# Point mutations in a nanobody designed against gluconokinase

Target sequence (gluconokinase): MNRAPRAQIVVVMGVSGVGKTTVAKGLSTVLGWTYAEGDAFHSEANVAKMAAGTPLTDEDRWPWLRSIGEWMSAEIAAGRSAVVTCSALRRVYRELVRAGRPEVVFCHLVADPGLIGDRMERRADHYMPASLLPSQLATLEPLEPDEPGVEVSVDGEAAQVIARALAALDLQPPGTRTPRDTRTREGNTR

Starting nanobody (VHH): EVQLVESGGGLVRAGGSLRLSCAASLRFSGDGNVLLGWFRQDPGKEREFVAAIENIGGRTSYPDSVKGRFTISKDNARNAVYLQMNNLKPEDTAVYYCAVGIIEDDMPLIYQYWGQGTQVTVSS

Predicted starting complex, target first:
């Protein structure tokens, strides 16, 4: 009896301005997976607090991170793979999101701080001023060796970054290559 | 450079309506999630939150002082944010500012970009 492949969850993480949404949407499209924004899981209370300019505490974040995790568990139980964005800058946040879900791996988008700053200053579509990037970088706890994930450079065009992420995660689009016994007649010529 | 430019302010009698507009050079569909907001301030007083709309999902937030009277909306194609103000009261007299704030899970949310403001005056 054949078993269906296990559902997989990729969390696209990193500092603001690194391209998390662009890469997550690209991965979702190429793989045919469900896509979600992690920030959309904030409660109305958290959104109201942020809207008024009040910072969230960790007590505010725990229910939000649990909600992302619960959504992931539902997708896994339904046999659906997914890509979700979450800055996930601290290890304790990553541990909560992953808790009890071995299907979750992190894709950390990394860039030279100078490169992000230059891009942010030249683009009308970035939200974070370059002056805040050092604070985010100071908060960032990079993936540790015992954490499931990969680091992916954001150098180049979005399509190149997406291709790099697929390779690092060992993921392939449906119908372009099968790891099963049957090879196409054309084969994978590489 | 992000630029925010407000318009639509003016003098109106109590009970009247105004619609404020905010034109942004920022594309709302960029990386990450943001709040598009309105604040107001009288001279010598602290700035007061008035309304916000989340660019992803469209959730809105209002303080009790304006809930039911004010409505925030956005137009992504025009990079514009609007504030419809109905049943205006003399207490609503202020300079109104458009603002953009970034939602991030491990940073304090702060509104990074501000417009220069538009005056709203509500007479008795």
């Amino acid at each position: 009896m054949n078993r269906a492949p296990r559902a997989q969850i990729v969390v696209v993480m990193g500092v603001s301005g690194v391209g998390k949404t662009t890469v997550a949407k690209g991965l979702s499209t190429v793989l045919g997976w469900t896509y979600a924004e992690g920030d959309a899981f904030h409660s109305e209370a958290n959104v109201a607090k942020m809207a008024a300019g009040t910072p969230l505490t960790d007590e505010d974040r725990w229910p939000w991170l649990r909600s992302i995790g619960e959504w992931m568990s539902a997708e896994i139980a339904a046999g659906r793979s997914a890509v979700v964005t979450c800055s996930a800058l601290r290890r304790v946040y990553r541990e909560l999101v992953r808790a009890g879900r071995p299907e979750v791996v992190f894709c950390h988008l990394v860039a030279d701080p100078g490169l992000i700053g230059d891009r942010m200053e030249r683009r009308a579509d970035h939200y974070m001023p370059a002056s805040l990037l050092p604070s985010q970088l100071a908060t960032l706890e990079p993936l540790e060796p015992d954490e499931p994930g990969v680091e992916v450079s954001v150098d180049g065009e979005a399509a190149q970054v997406i291709a790099r992420a697929l390779a690092a995660l060992d993921l392939q689009p449906p119908g372009t290559r099968t790891p099963r016994d049957t090879r196409t007649r054309e084969g994978n010529t590489r | 450079e992000v630029q925010l430019v407000e318009s639509g302010g003016g003098l109106v009698r109590a009970g009247g309506s105004l619609r404020l507009s905010c034109a942004a050079s920022l594309r709302f569909s960029g990386d990450g999630n943001v709040l598009l907001g309105w604040f107001r301030q009288d001279p010598g007083k602290e700035r007061e939150f008035v309304a916000a709309i989340e660019n992803i999902g469209g959730r809105t937030s209002y303080p009790d002082s304006v809930k039911g009277r004010f409505t925030i909306s956005k137009d992504n194609a025009r990079n514009a944010v609007y504030l419809q103000m109905n049943n205006l009261k003399p207490e609503d007299t202020a300079v109104y500012y458009c603002a953009v704030g970034i939602i991030e899970d491990d940073m304090p949310l702060i509104y990074q970009y501000w417009g220069q403001g538009t005056q709203v005056t509500v007479s008795s």

The site combined helical residues of the target (including Asp39, Val47, Met50, Ala51, Arg61 and Trp64), the strand residue Glu37, and loops carrying Ser16, Pro55, Ser87 and Tyr127. The starting binder reached it with all three complementarity-determining regions (CDRs). Numbering is sequential along each chain, with no antibody scheme applied.

All structures and mutation effects were computed by structure prediction, and none was measured. Each candidate was a single mutation of the running best, initially the starting design.

## Candidate 1: Y113M

With Y113M in CDR3, the binder's predicted engagement with the target was preserved. The tyrosine had rested against target Tyr127 and Pro129, whereas methionine found no stable partner. Binder Arg27 also lost its backbone hydrogen bond to target Tyr127. These contacts appeared dispensable at this stage, but the mutation was not kept.

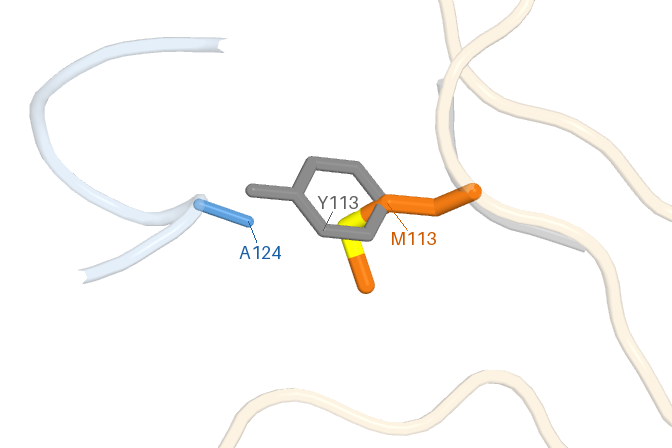
Y113M near target Ala124, with the earlier binder superposed on the new pose, the old side chain gray, the new one orange and target residues blue. These views use one predicted model apiece and draw its polar contacts as dashes; a bond that most other predictions lack is treated as absent in the text.

## Candidate 2: E54P

The model suggested that E54P in CDR2 left affinity where it was. The glutamate had only grazed target Asp39 and Val47, and proline grazed Val47 alone. Contacts were both gained and lost elsewhere. Such a marginal side chain probably contributed little, and Glu54 was retained.

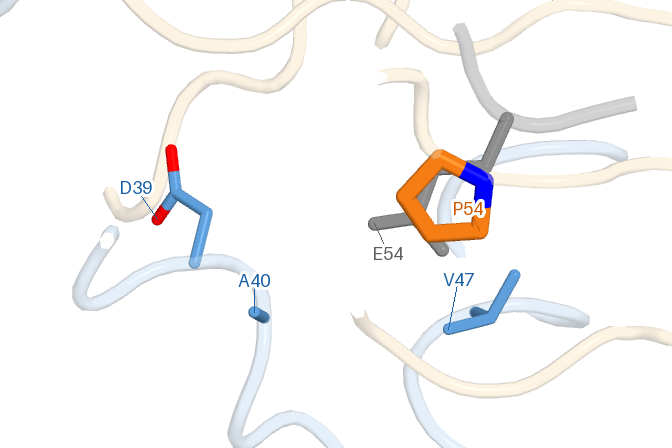
E54P with target Asp39, Ala40 and Val47.

## Candidate 3: S61W

The S61W variant was predicted to bind about as well as the running best. At this CDR2 position, serine had lain just within reach of target Ala48 and Ala51, while the large indole packed against both and against Val47. Binder Glu104 and Asp105, however, lost their packing on target Ser16 and Ser87, respectively, which may have offset the added hydrophobic contact. The mutation was dropped.

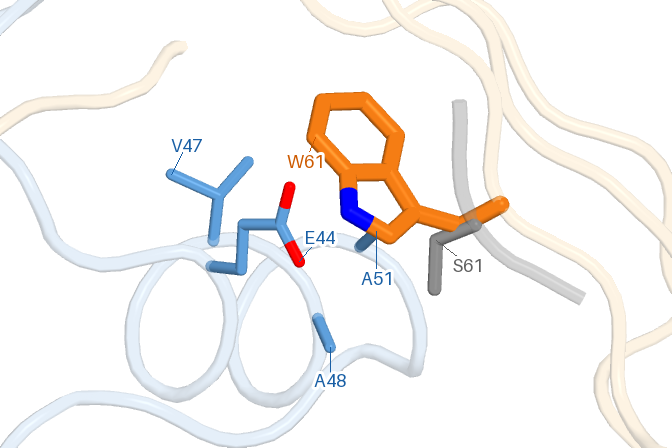
S61W with target Glu44, Val47, Ala48 and Ala51.

## Candidate 4: N55T

Modelled binding of the N55T variant paralleled that of the running best. Neither asparagine nor threonine at this CDR2 position made lasting contact with the target, consistent with an exchange of small polar residues outside the interface. Asn55 stayed.

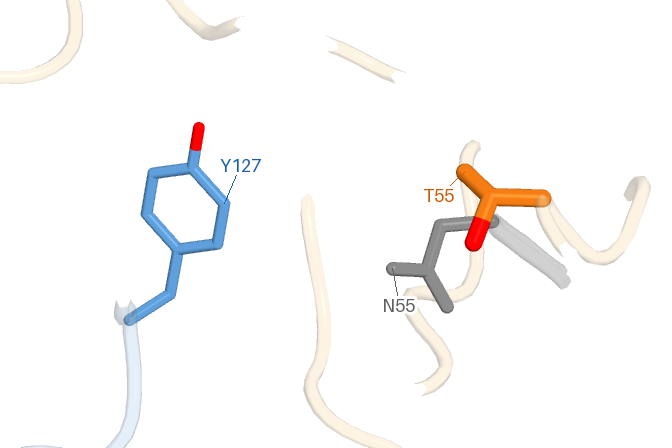
N55T with target Tyr127.

## Candidate 5: P108I

The computed affinity of the P108I variant came out even with the running best. The CDR3 proline had packed against target Pro55, whereas isoleucine only brushed Pro55 and Ser135. This pose seemed to depend little on the proline ring, and the starting design remained the running best.

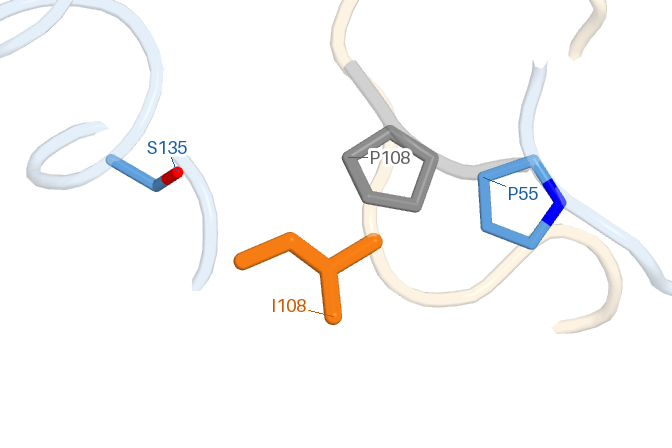
P108I with target Pro55 and Ser135.

## Candidate 6: G57F

With G57F in CDR2, the running best was predicted to be outperformed as a binder. Glycine had made no consistent contact, but phenylalanine lay against target Glu37, Asp39 and Ala40. An aromatic ring can pack on alanine and on the methylene groups of acidic side chains, so the gain probably came from covering this patch more fully. Binder Ile56 and Ile103 gave up their contacts with it, while binder Arg59 gained packing on target Val47. G57F was carried forward.

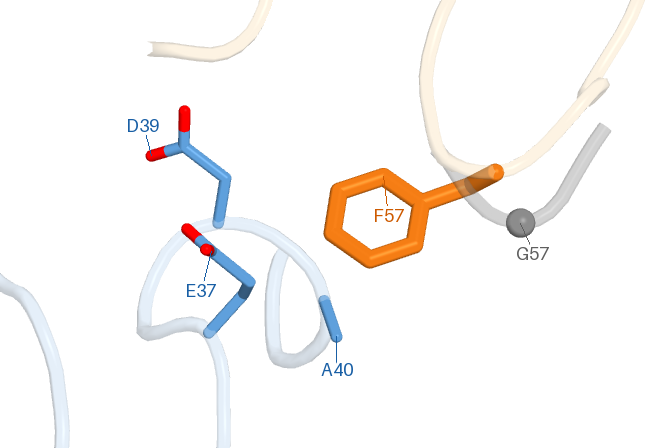
G57F with target Glu37, Asp39 and Ala40.

## Candidate 7: P108A

When the binder took on P108A, its predicted engagement with the target was maintained. In the G57F background, binder Pro108 made only glancing contact with target Pro55, and alanine did the same. There was apparently little packing to lose, and the running best was unchanged.

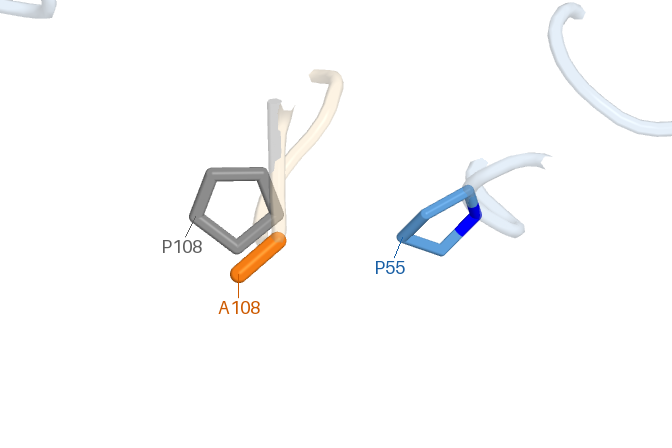
P108A with target Pro55.

## Candidate 8: N33K

The model suggested that N33K in CDR1 left affinity far lower than before. Asparagine had scarcely reached target Asp39, whereas lysine formed salt bridges with Glu37 and Asp39. Despite this charge complementarity, the pose shifted, and packing was lost between binder Phe57 and target Asp39, Val34 and target Tyr127, and Leu35 and target Met50. The long lysine may have competed with Phe57 for the acidic patch. It was rejected.

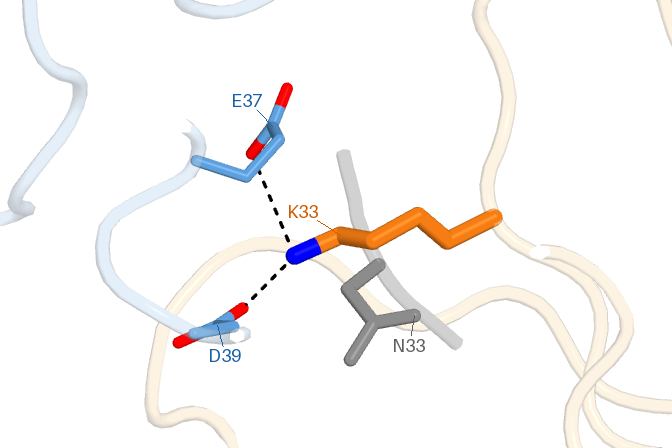
N33K with target Glu37 and Asp39.

## Candidate 9: L109V

The L109V variant was predicted to bind better than the running best. In the G57F background, this CDR3 leucine had only skimmed target Pro55. Valine packed against target Met50 and Ala51 and formed a backbone-to-backbone hydrogen bond with Met50.

The pose shifted, and binder Asp105 gained a hydrogen bond to target Ser16 and a salt bridge with Lys20, although some contacts were lost, including that of binder Leu35 with target Met50. The shorter, β-branched side chain may have let CDR3 settle closer to the helix. G57F+L109V became the running best.

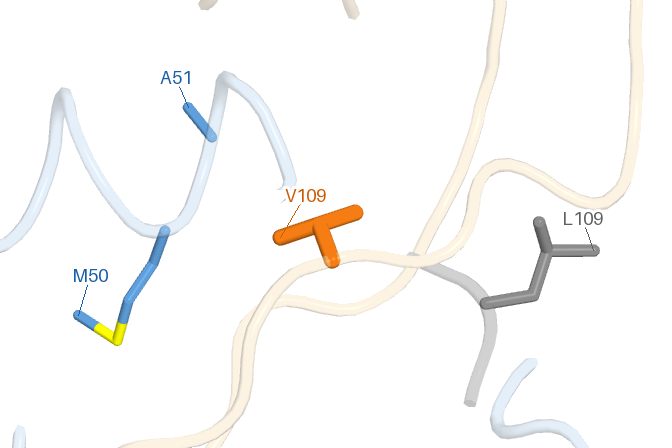
L109V with target Met50 and Ala51, the earlier binder superposed on the new pose.

## Candidate 10: D106P

In predicted binding, the D106P variant underperformed the running best. The CDR3 aspartate had packed against target Arg61 and Trp64 and formed a salt bridge with the arginine. Proline made a backbone hydrogen bond to Arg61 and packed on target Leu89 and Thr139.

In the shifted pose, binder Asp105 took over the salt bridge and the Trp64 contact but left target Ser16 and Lys20. One aspartate seemed unable to serve both sites, and Asp106 was retained.

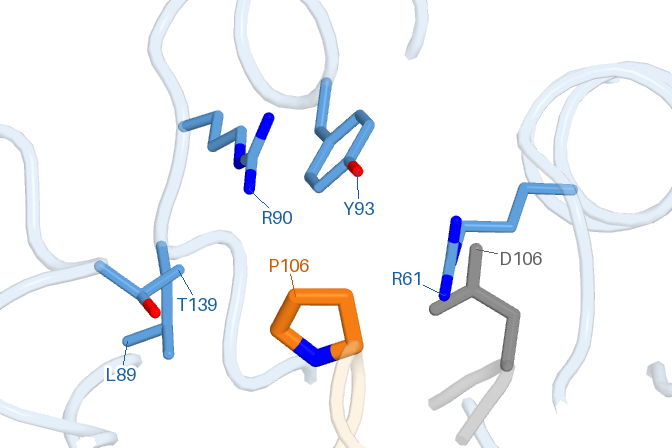
D106P with target Arg61, Leu89, Arg90, Tyr93 and Thr139, the earlier binder superposed on the new pose.

## Candidate 11: M107F

Set against the running best, the modelled affinity of the M107F variant came out level. The CDR3 methionine had packed on target Gln136, and phenylalanine additionally reached Ser16, Ser87 and Leu89. Binder Asp105 and Asp106 gained hydrogen bonds to target Ser87 but lost, respectively, the bond to Ser16 and the packing on Arg61. Gains and losses may have cancelled, and the mutation was not adopted.

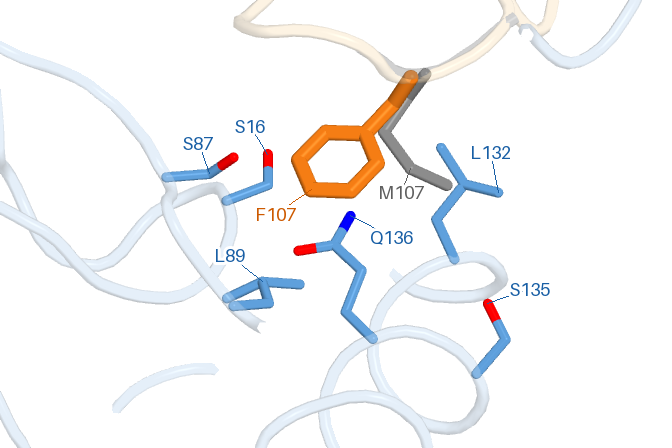
M107F with target Ser16, Ser87, Leu89, Leu132, Ser135 and Gln136.

## Candidate 12: P108A

With P108A introduced into G57F+L109V, the running best was predicted to remain by far the better binder. In this background, binder Pro108 packed against target Gly53, Thr54 and Pro55, while alanine kept only a faint contact with Pro55. The pose shifted, and binder Asp105 lost its hydrogen bond to target Ser16.

The same mutation had been neutral before L109V. The proline's packing, and perhaps its rigidity, appeared to matter once CDR3 had been reseated, so it was kept.

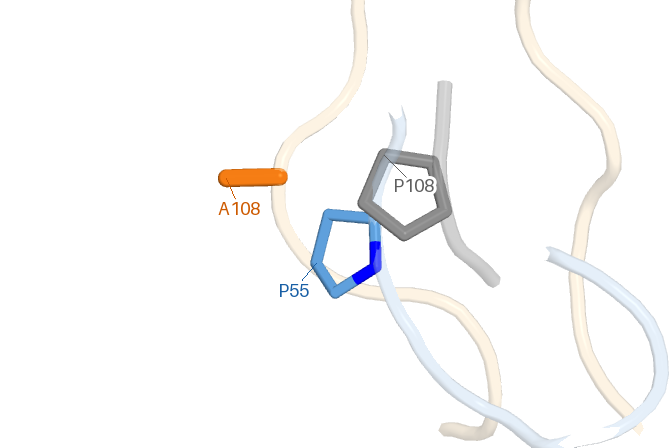
P108A with target Pro55, the earlier binder superposed on the new pose.

## Candidate 13: R59V

When the binder took on R59V in CDR2, its predicted engagement was severely impaired. Arginine had hydrogen-bonded to the backbone of target Asp39 and Ala40 and packed on Val47. Valine, short and lacking side-chain hydrogen-bond donors, packed only on target Glu44. Binder Phe57 also lost its packing on target Glu37 and Asp39, suggesting that the arginine helped hold the ring in place. The mutation was discarded.

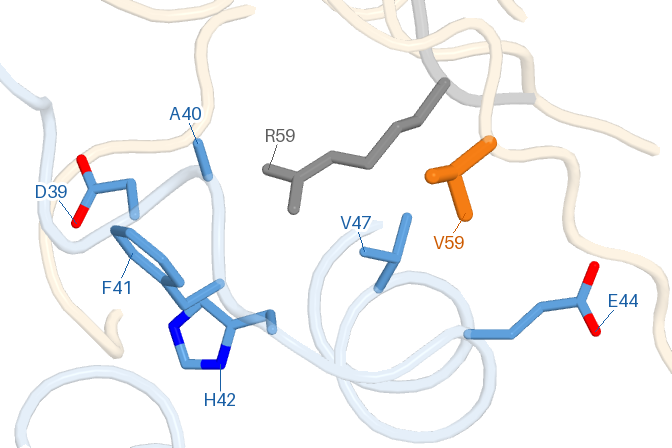
R59V with target Asp39, Ala40, Phe41, His42, Glu44 and Val47.

## Candidate 14: D105Y

The model suggested that D105Y in CDR3 left affinity lower than before. Although close to the like charge of target Asp39, the aspartate had bonded to Ser16, paired with Lys20 and made backbone hydrogen bonds to Asp39 and His42. Tyrosine instead packed against target Asp39, His42, Met50, Leu56 and Trp64, with a backbone hydrogen bond to Arg61.

The pose shifted, and binder Asp106 lost its packing on target Arg61 and Trp64. Broader packing apparently could not replace the polar network, and Asp105 stayed.

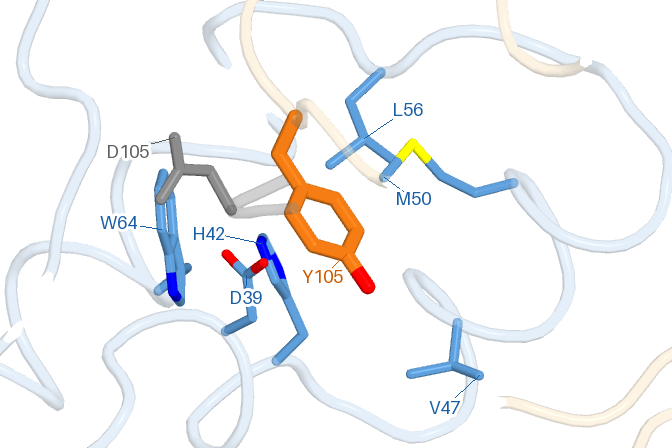
D105Y with target Asp39, His42, Val47, Met50, Leu56 and Trp64, the earlier binder superposed on the new pose.

## Candidate 15: D106G

The D106G variant was predicted to bind far worse than the running best. Glycine forfeited the salt bridge with target Arg61 and the packing on Arg61 and Trp64, leaving only tenuous contacts. Binder Asp105 also lost its hydrogen bonds to target Ser16 and His42. Both replacements at position 106 thus removed the charge and disturbed the neighbouring aspartate. Glycine may have fared worse than proline because it offered no substitute packing and loosened the loop. It was not kept.

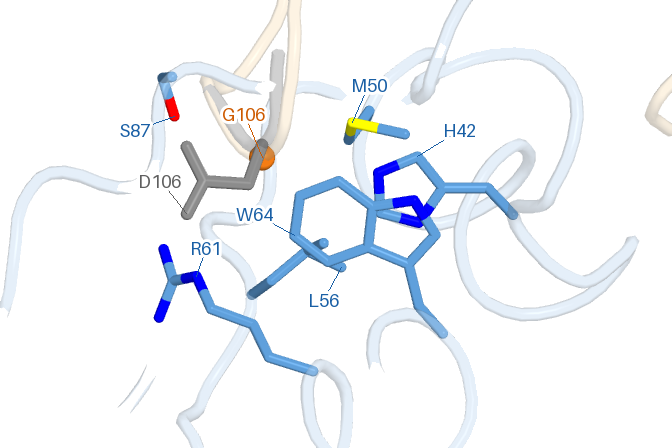
D106G with target His42, Met50, Leu56, Arg61, Trp64 and Ser87.

## Final design

The best design overall was G57F+L109V. It was predicted to bind far better than the starting nanobody, and its interface was modelled with confidence.

Final sequence: EVQLVESGGGLVRAGGSLRLSCAASLRFSGDGNVLLGWFRQDPGKEREFVAAIENIFGRTSYPDSVKGRFTISKDNARNAVYLQMNNLKPEDTAVYYCAVGIIEDDMPVIYQYWGQGTQVTVSS

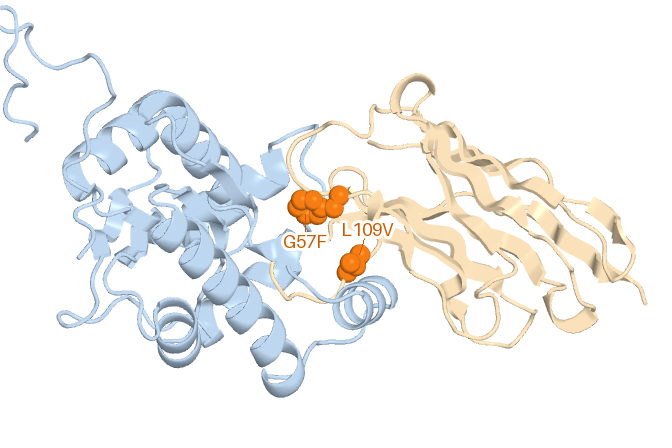
The final complex, with the target pale blue, the binder pale orange and side chains that differ from the start as orange spheres.

## Interface requirements

In CDR2, the predictions favored an aromatic ring at binder position 57 over target Glu37, Asp39 and Ala40, supported by a long hydrogen-bond donor, Arg59, reaching the target backbone. In CDR3, they favored acidic side chains at 105, facing target Ser16 and Lys20, and at 106, facing Arg61 and Trp64. They also favored compact Val109 against target Met50 and Ala51 and, with that valine present, Pro108 against the target's Gly53–Pro55 loop.

The substitutions tried at binder positions 54, 55, 61, 107 and 113 made little predicted difference, even where they added bulk and contact. The predictions disfavored lysine at 33 despite its salt bridges, valine at 59, and the uncharged replacements tried for either CDR3 aspartate. They also argued against assuming that a tolerated mutation, such as P108A, remains tolerated after the pose has changed.